# A nanobody against a Cryobacterium Hpt domain

The starting design is a nanobody set against the helices of an Hpt domain-containing protein from Cryobacterium. All structures and outcomes here are computed predictions, not laboratory measurements.

Target: MTREEGAHLEQAALRDLDEQLGGDSVPQQRFVGDFVALWGVRTERLERALDHAHLHDADVVLLSIRSTSRMLGAVRLEAEAALMHRAVLRGDVSVARAHLPRLCSLGTEACRDLKAHFSL

Starting binder: QVQLQESGGGLVQPGGSLRLSCAASGSISSLSVMGWYRQTPGNQRELVATILGNRFADYADSLKGRFTISRENAENTVYLQMNSLKPEDTAIYYCKYLRLGSAADPPSYWGQGTQVTVSS

Modelled complex:
């Protein structure tokens, strides 16, 4: 693993989310907690959708991952999800599936960083 | 229980412009993505554009530069400005709403569709 390959949390995004939620950390902690708690299930659903070429399901999951990653400042996870999402939109299942190991690794690192940042 | 109502479709000459709108009502969340897909007979719906909040727009690669998505926060309405229309843009255009955050199978909703026809 090279330097800077882990999930980097962009602090400006976390500050923007906090301000959007009125500066009260309770709603932000719940949003983060849900992301962390659901990560495993989301990756399992995504893998299943790709294995069965259920591209509508893959689209939904990847759009959710891209969007929540952007809101949480997980910039590397967002970028990988976007590459994977574009492959799904082209119907290129094999390319999308090739991104899955890196997506999972970046998501695990993002979850670790979020737990540390929010003391979860 | 989100309802979506599209409008603004119609018949237009090649090179013309249309502006589609989609009003969302019901259990609306600020933590959501809205977007446009389109469908021709015999094909799956394809993504046209998405917007997270009112800031982060993304587009299908082939449509970038001709179409612009925007969102009015106060009215929960998303717009698609379509310029330089071509006959191949003829399709039913569907609005989609995706709630973020709280479920592994995130709820998403579709509108009824609005027809766009580009012909001389």
């Amino acid at each position: 693993m090279t330097r800077e390959e882990g999930a980097h949390l962009e602090q400006a995004a976390l500050r923007d989310l906090d301000e959007q939620l009125g500066g009260d950390s309770v709603p932000q902690q719940r949003f983060v907690g849900d992301f962390v708690a659901l990560w495993g299930v989301r990756t399992e659903r995504l893998e299943r959708a790709l294995d069965h070429a259920h591209l509508h399901d893959a689209d939904v999951v990847l759009l959710s991952i891209r969007s929540t990653s952007r809101m949480l400042g997980a910039v590397r996870l967002e970028a990988e999800a976007a590459l994977m999402h574009r492959a799904v939109l082209r119907g290129d299942v094999s390319v999308a599936r090739a991104h899955l190991p890196r997506l999972c690794s970046l998501g695990t690192e993002a979850c670790r960083d979020l737990k540390a940042h929010f003391s979860l | 229980q989100v309802q979506l109502q599209e409008s603004g479709g119609g018949l237009v000459q090649p090179g013309g412009s249309l502006r589609l709108s989609c009003a969302a009502s019901g259990s609306i969340s600020s933590l959501s993505v809205m977007g446009w897909y389109r469908q021709t007979p015999g094909n799956q719906r394809e993504l046209v554009a998405t917007i997270l909040g009112n800031r982060f727009a993304d587009y299908a690669d082939s449509l970038k530069g001709r179409f612009t998505i925007s969102r009015e926060n106060a009215e929960n309405t998303v717009y698609l400005q379509m310029n330089s229309l071509k006959p191949e843009d003829t399709a039913i255009y569907y609005c989609k709403y995706l709630r973020l955050g709280s479920a592994a199978d995130p709820p998403s909703y579709w509108g009824q569709g609005t027809q766009v026809t580009v012909s001389s």

Numbering is sequential along each chain, not by an antibody scheme. The binder's CDR1 touches target Phe31 and Met71, while CDR2 lies over target Ser67 and Arg70. CDR3 covers target Leu63 and Ser64 and forms salt bridges with target Asp59 and Arg45. Each step makes substitutions in the incumbent, the best binder so far.

## The CDR1 and CDR2 side

Step 1 combines p.Ser30Arg in CDR1 with p.Leu52Thr in CDR2. Ser30 grazes target Gln20, and Leu52 packs against target Ser67, Arg70 and Met71. The prediction suggests better binding, and both are carried forward. Arg30 hydrogen-bonds to the backbone of target Gln20, and Thr52 to target Ser67. Arginine's reach or threonine's compact polar side chain could be responsible.

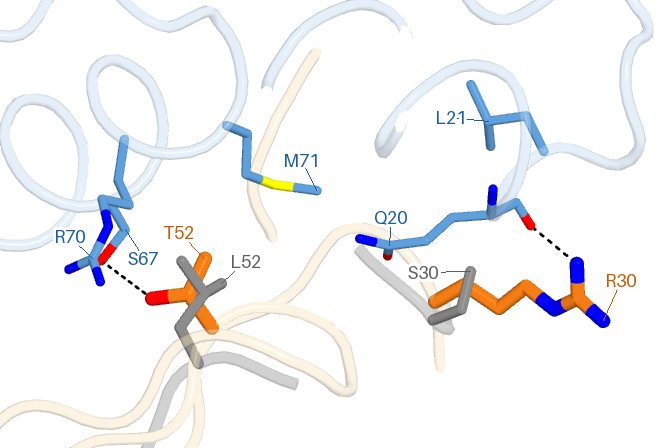
Substitutions p.Ser30Arg and p.Leu52Thr near target Gln20, Ser67 and Met71, with old side chains gray, new ones orange and target residues blue. Dashes in these pictures mark polar contacts in a single prediction; a bond that most other predictions lack is treated as absent in the text.

Step 2 pairs p.Phe56Ser in CDR2 with p.Leu100Asp in CDR3. Phe56 rests on target Arg70, and Leu100 on target Phe31, Ser64 and Ser67. Next to the incumbent, this variant is predicted to bind far worse. Ser56 hydrogen-bonds to target Arg70, but Asp100 finds no stable partner. A charge probably suits leucine's partly hydrophobic site poorly, though losing the ring at 56 may also matter.

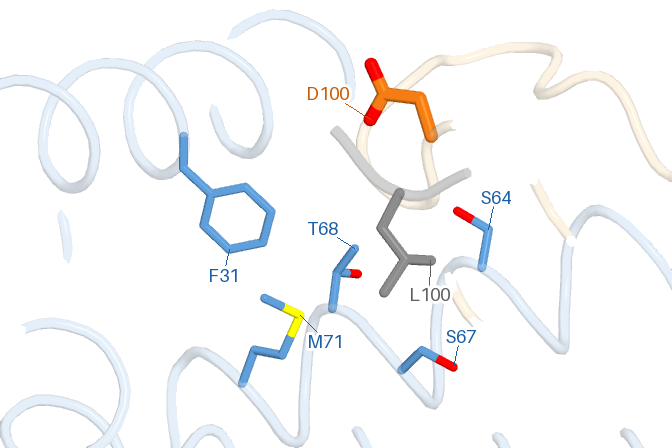
Substitution p.Leu100Asp beside target Phe31, Ser64 and Ser67.

Step 3 makes p.Asn54Ser, at a CDR2 residue that only brushes target Gln20. The binder is expected to be about as strong as the incumbent, which stays. Serine is equally peripheral, so little is apparently gained or lost.

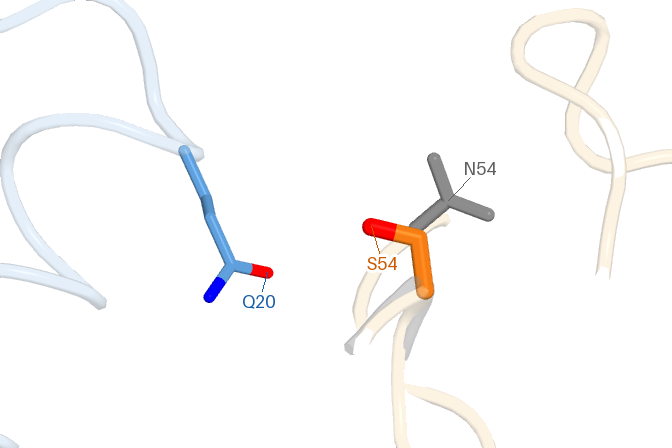
Substitution p.Asn54Ser beside target Gln20.

Step 4 makes p.Gly53Ser next door, where glycine scarcely meets target Gln20. The modelled hold on the target is stronger, and this becomes the incumbent. Ser53 hydrogen-bonds to target Gln20, and binder Asn54 and Phe56 gain packing, although Thr52 loses its hydrogen bond. A small hydroxyl side chain seems well placed to meet the glutamine's amide.

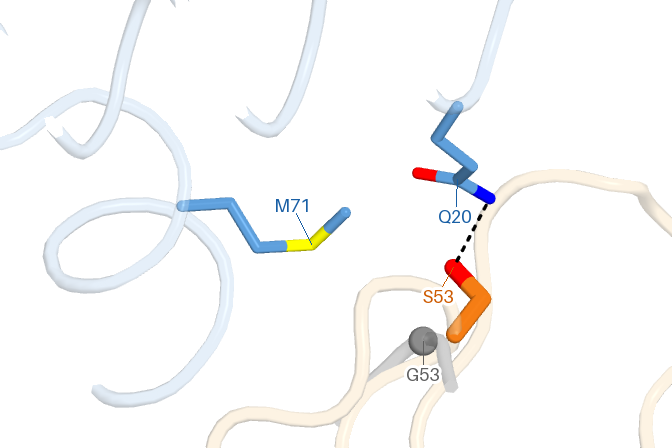
Substitution p.Gly53Ser near target Gln20 and Met71.

Step 5 brings p.Ser32Asn, p.Asn54Ser, p.Phe56Tyr and p.Ala103Gly. Ser32 has no lasting contact, Asn54 packs on target Gln20 and Met71, and Phe56 on target Ala13, Arg70 and Met71. Ala103 has a backbone hydrogen bond with target Arg42. The variant shows improved predicted binding, and all four are kept.

Tyr56 retains ring packing and adds a hydrogen bond to target Asp16, while Ser54 forms a backbone hydrogen bond with target Gln20. Asn32 stays unengaged, and Gly103 loses the Arg42 bond. The new CDR2 bonds are a plausible explanation, but no single substitution can take the credit.

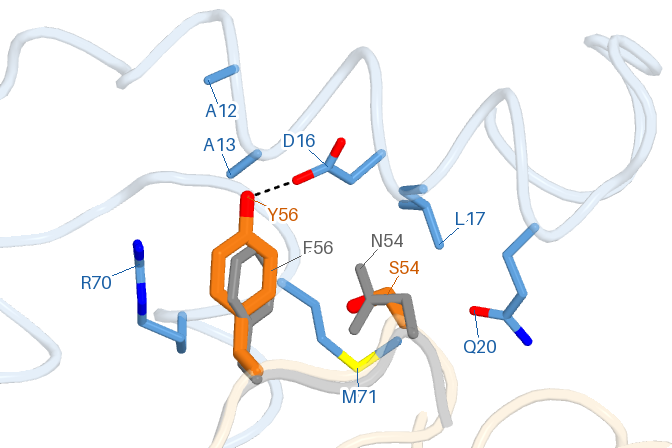
Substitutions p.Phe56Tyr and p.Asn54Ser near target Ala13, Asp16, Gln20 and Arg70.

## CDR3 and the neighboring CDR2 contacts

Step 6 makes p.Asp105Glu, lengthening a CDR3 residue that forms a salt bridge with target Arg45. The computed outcome is essentially no change, and the incumbent stays. Glu105 packs on the arginine without the bridge, suggesting that this charge pair contributes little.

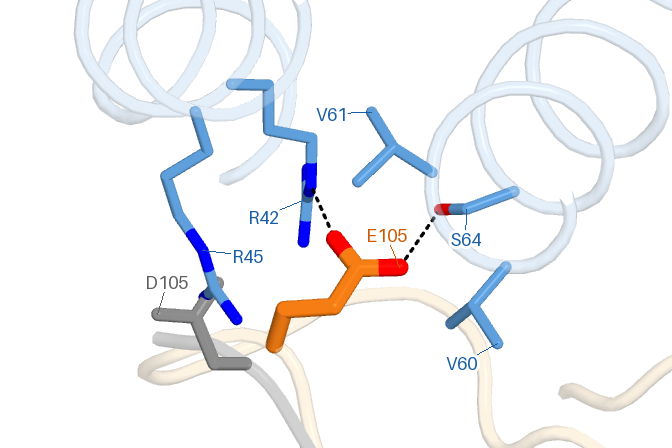
Substitution p.Asp105Glu near target Arg42 and Arg45.

Step 7 joins p.Leu100Phe and p.Ser108Thr in CDR3. Leu100 sits against target Phe31, Ser64 and Ser67, while Ser108 skims target Val60. The prediction points to poorer binding. Phe100 reaches target Thr68 and Met71 but leaves Ser64, Thr108 packs on target Val60, and binder Asp105 loses its salt bridge. Either larger side chain may displace the loop.

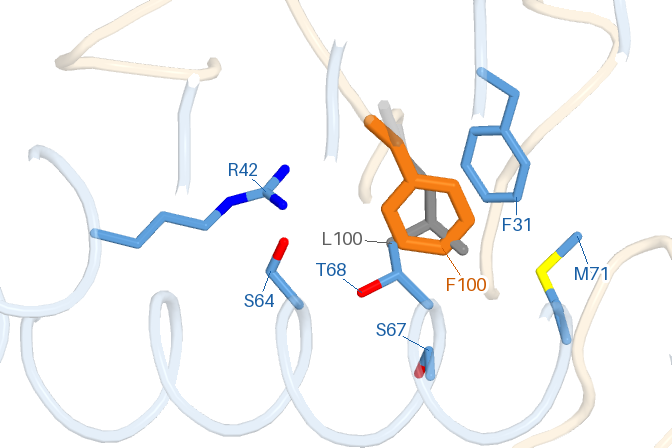
Substitution p.Leu100Phe among target Phe31, Ser64, Thr68 and Met71.

Step 8 makes p.Ser53Asn, replacing a hydrogen-bond partner of target Gln20. Compared with the incumbent, the variant is modelled to bind much worse. Asn53 makes only glancing contact, and binder Arg30 and Ser54 also lose their backbone hydrogen bonds with Gln20. With serine outperforming both glycine and asparagine, the site seems to favor a group that is polar and very small.

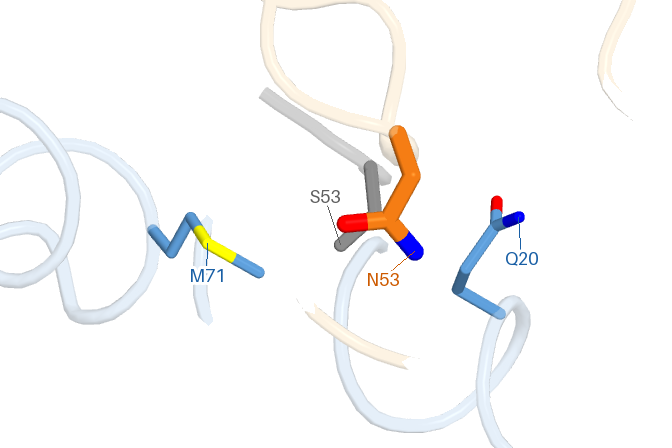
Substitution p.Ser53Asn near target Gln20 and Met71.

Step 9 combines p.Thr52Arg, p.Ser54Ala, p.Gly101Ser and p.Ser102Val. Thr52 packs on target Ser67 and Met71, and Ser54 bonds to target Gln20. Gly101 and Ser102 lie lightly against target Asp34, Leu38 and Arg42. This is probably a far weaker binder than the incumbent.

Val102 gains packing around target Phe31 and Phe35, while Ala54 and Ser101 have no steady partners. Arg52 hydrogen-bonds to target Gln20, and binder Ser53 no longer does. The long arginine may disrupt CDR2, although the effects cannot be separated.

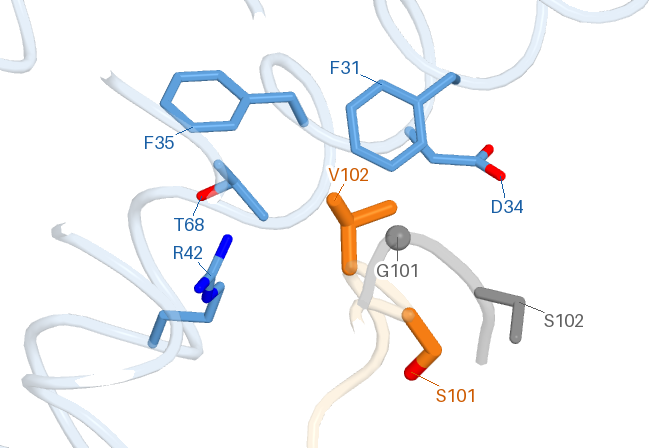
Substitutions p.Ser102Val and p.Gly101Ser near target Phe31, Asp34 and Phe35, with the old binder laid onto the new pose.

Step 10 couples p.Leu100Ile with p.Asp105Glu. The leucine contacts target Phe31, Ser64 and Ser67, and the aspartate pairs with target Arg45. The predicted hold on the target is weaker. Glu105 keeps the bridge this time, while Ile100 trades target Phe31 and Ser64 for Thr68 and Met71. Since p.Asp105Glu alone is neutral, isoleucine is the likelier cause, perhaps because it branches closer to the backbone.

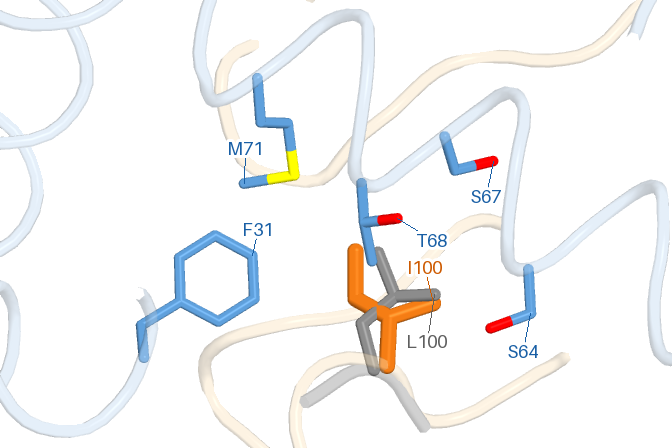
Substitution p.Leu100Ile among target Phe31, Ser64, Thr68 and Met71.

Step 11 brings p.Thr50Met, p.Tyr56Gln, p.Asp58Arg and p.Gly103Val. Thr50 grazes target Leu63, and Gly103 target Leu38 and Arg42. Tyr56 spans target Ala13, Asp16 and Arg70, and Asp58 pairs with target Arg66 near Glu78. The variant shows sharply reduced predicted binding.

Met50 packs on target Leu63, and Val103 makes a backbone hydrogen bond with target Arg42. Gln56 hydrogen-bonds to the target backbone but abandons Ala13 and Asp16. Arg58 pairs with target Glu78 yet sits near the positive Arg70. The missing ring and this repulsion may outweigh the gains.

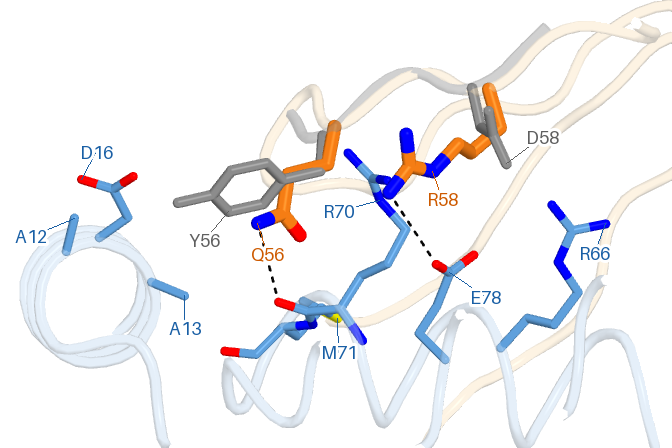
Substitutions p.Tyr56Gln and p.Asp58Arg near target Asp16, Arg66, Arg70 and Glu78.

Step 12 makes p.Ser108Ile, where serine has only slight contact with target Val60. The computed outcome is a decline. Ile108 packs on Val60, while binder framework residue Tyr37 loses packing on target Asp59. Threonine here also accompanies a decline, so a branched side chain may be awkward, though the contacts do not clearly explain why.

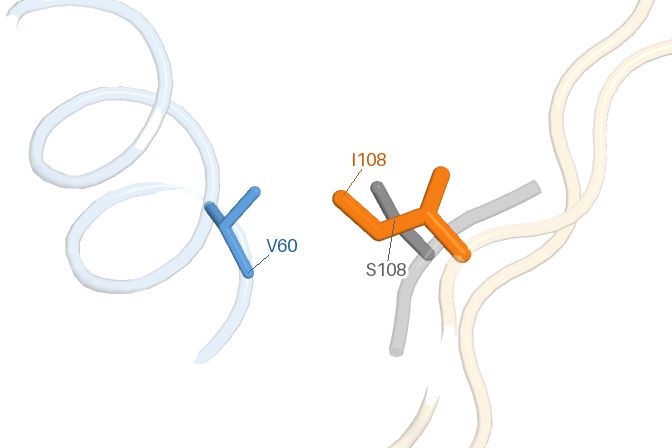
Substitution p.Ser108Ile beside target Val60.

## Around target Gln20 and the Arg66–Met71 stretch

Step 13 pairs p.Leu31Lys in CDR1 with p.Asp105Leu. Binder Leu31 packs on target Leu21 and Phe31, and Asp105 bridges to target Arg45. The model suggests poorer binding. Lys31 lies against target Phe31 and Met71, and Leu105 moves to target Asp57 and Val60. Binder Arg30, Ser53 and Ser54 all lose hydrogen bonds with target Gln20. A charge in this hydrophobic patch may unsettle the adjoining loops.

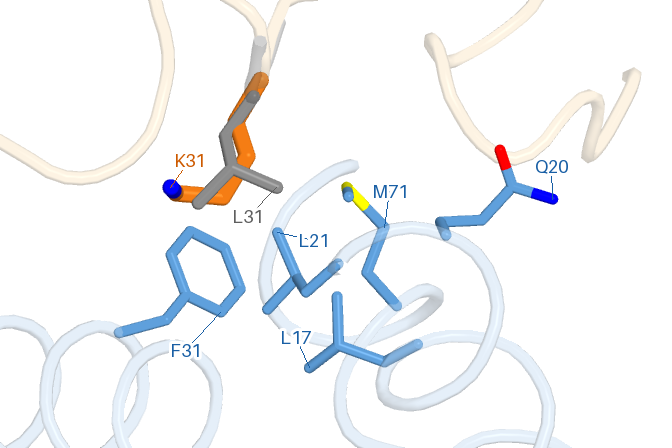
Substitution p.Leu31Lys near target Leu21, Phe31 and Met71.

Step 14 combines p.Ser54Asp, p.Tyr56Ser, p.Asp58Glu and p.Asp105Glu. In that order, the old residues engage target Gln20; Ala13, Asp16 and Arg70; Arg66; and Arg45. Against the incumbent, the variant is expected to bind far worse.

Glu58 bridges to both target Arg66 and Arg70, and Glu105 retains its bridge. However, Asp54 loses the bond with target Gln20, and Ser56 holds only target Arg70. Every variant lacking a ring at 56 falls sharply, which suggests the ring matters, though other substitutions always accompany its removal.

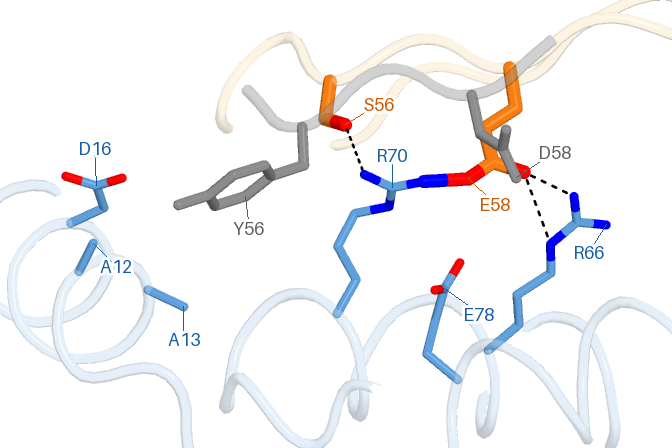
Substitutions p.Tyr56Ser and p.Asp58Glu near target Asp16, Arg66, Arg70 and Glu78.

Step 15 makes p.Leu31Val, shortening the side chain that touches target Leu21 and Phe31. The binder is probably no different in strength from the incumbent, which stays. Val31 keeps target Phe31 and exchanges Leu21 for Met71. Hydrophobic character seems to count for more here than exact size.

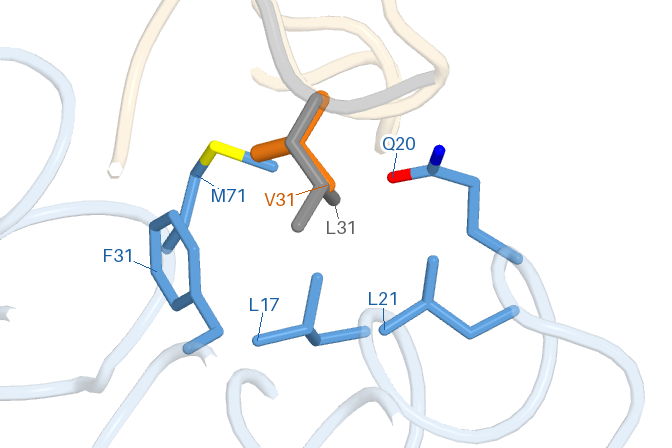
Substitution p.Leu31Val near target Leu21, Phe31 and Met71.

Step 16 makes p.Asp58Ser, removing a charge that pairs with target Arg66 but lies near the negative Glu78. The modelled hold is about unchanged, so aspartate stays. Ser58 hydrogen-bonds to target Arg66, and relief from repulsion may offset the lost salt bridge.

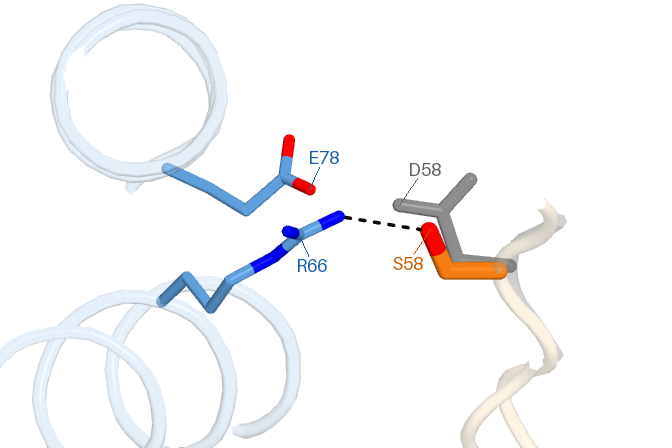
Substitution p.Asp58Ser near target Arg66 and Glu78.

Step 17 joins p.Thr52Ile in CDR2 and p.Leu98Phe in CDR3. Thr52 rests on target Ser67 and Met71, and Leu98 on target Val60, Leu63 and Ser64. The variant shows greatly reduced predicted binding. Ile52 adds target Arg70, while Phe98 loses target Val60. Binder Val33 loses its packing, and Arg30 its backbone hydrogen bond with target Gln20. Extra bulk at either position may prop the surfaces apart.

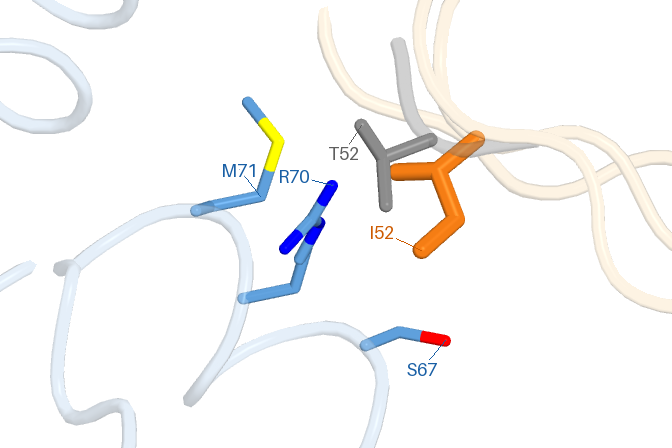
Substitution p.Thr52Ile near target Ser67, Arg70 and Met71.

## What the target favors

The best design comes from step 5 and carries p.Ser30Arg, p.Ser32Asn, p.Leu52Thr, p.Gly53Ser, p.Asn54Ser, p.Phe56Tyr and p.Ala103Gly. It is predicted to bind far better than the start, with a confidently modelled interface.

Final binder: QVQLQESGGGLVQPGGSLRLSCAASGSISRLNVMGWYRQTPGNQRELVATITSSRYADYADSLKGRFTISRENAENTVYLQMNSLKPEDTAIYYCKYLRLGSGADPPSYWGQGTQVTVSS

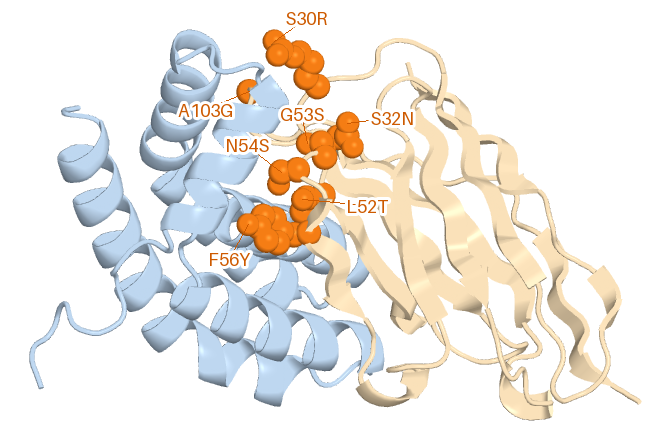
The final complex, with the target pale blue, the binder pale orange and side chains that differ from the start as orange spheres.

The predictions favor hydrogen bonds around target Gln20, made by binder Arg30, Ser53 and Ser54, with the clearest evidence for serine at 53. Nearby, they favor a compact threonine at binder position 52 and an aromatic ring at 56, where tyrosine reaches target Asp16.

Hydrophobic packing comes from leucine or valine at binder position 31, together with Val33, Leu98 and Leu100, covering target Phe31 and the Val60–Ser67 stretch. Binder Tyr37 and Lys96 engage target Asp59 and Leu47 rests on target Leu89, but these positions are untested. The salt bridges from binder positions 58 and 105 each appear dispensable.

The predictions discourage enlarging binder positions 52, 53, 98 or 108, replacing Leu100, and placing charge against target Phe31, although several of these warnings rest on combined substitutions. A new contact is best judged by what it costs the contacts around it.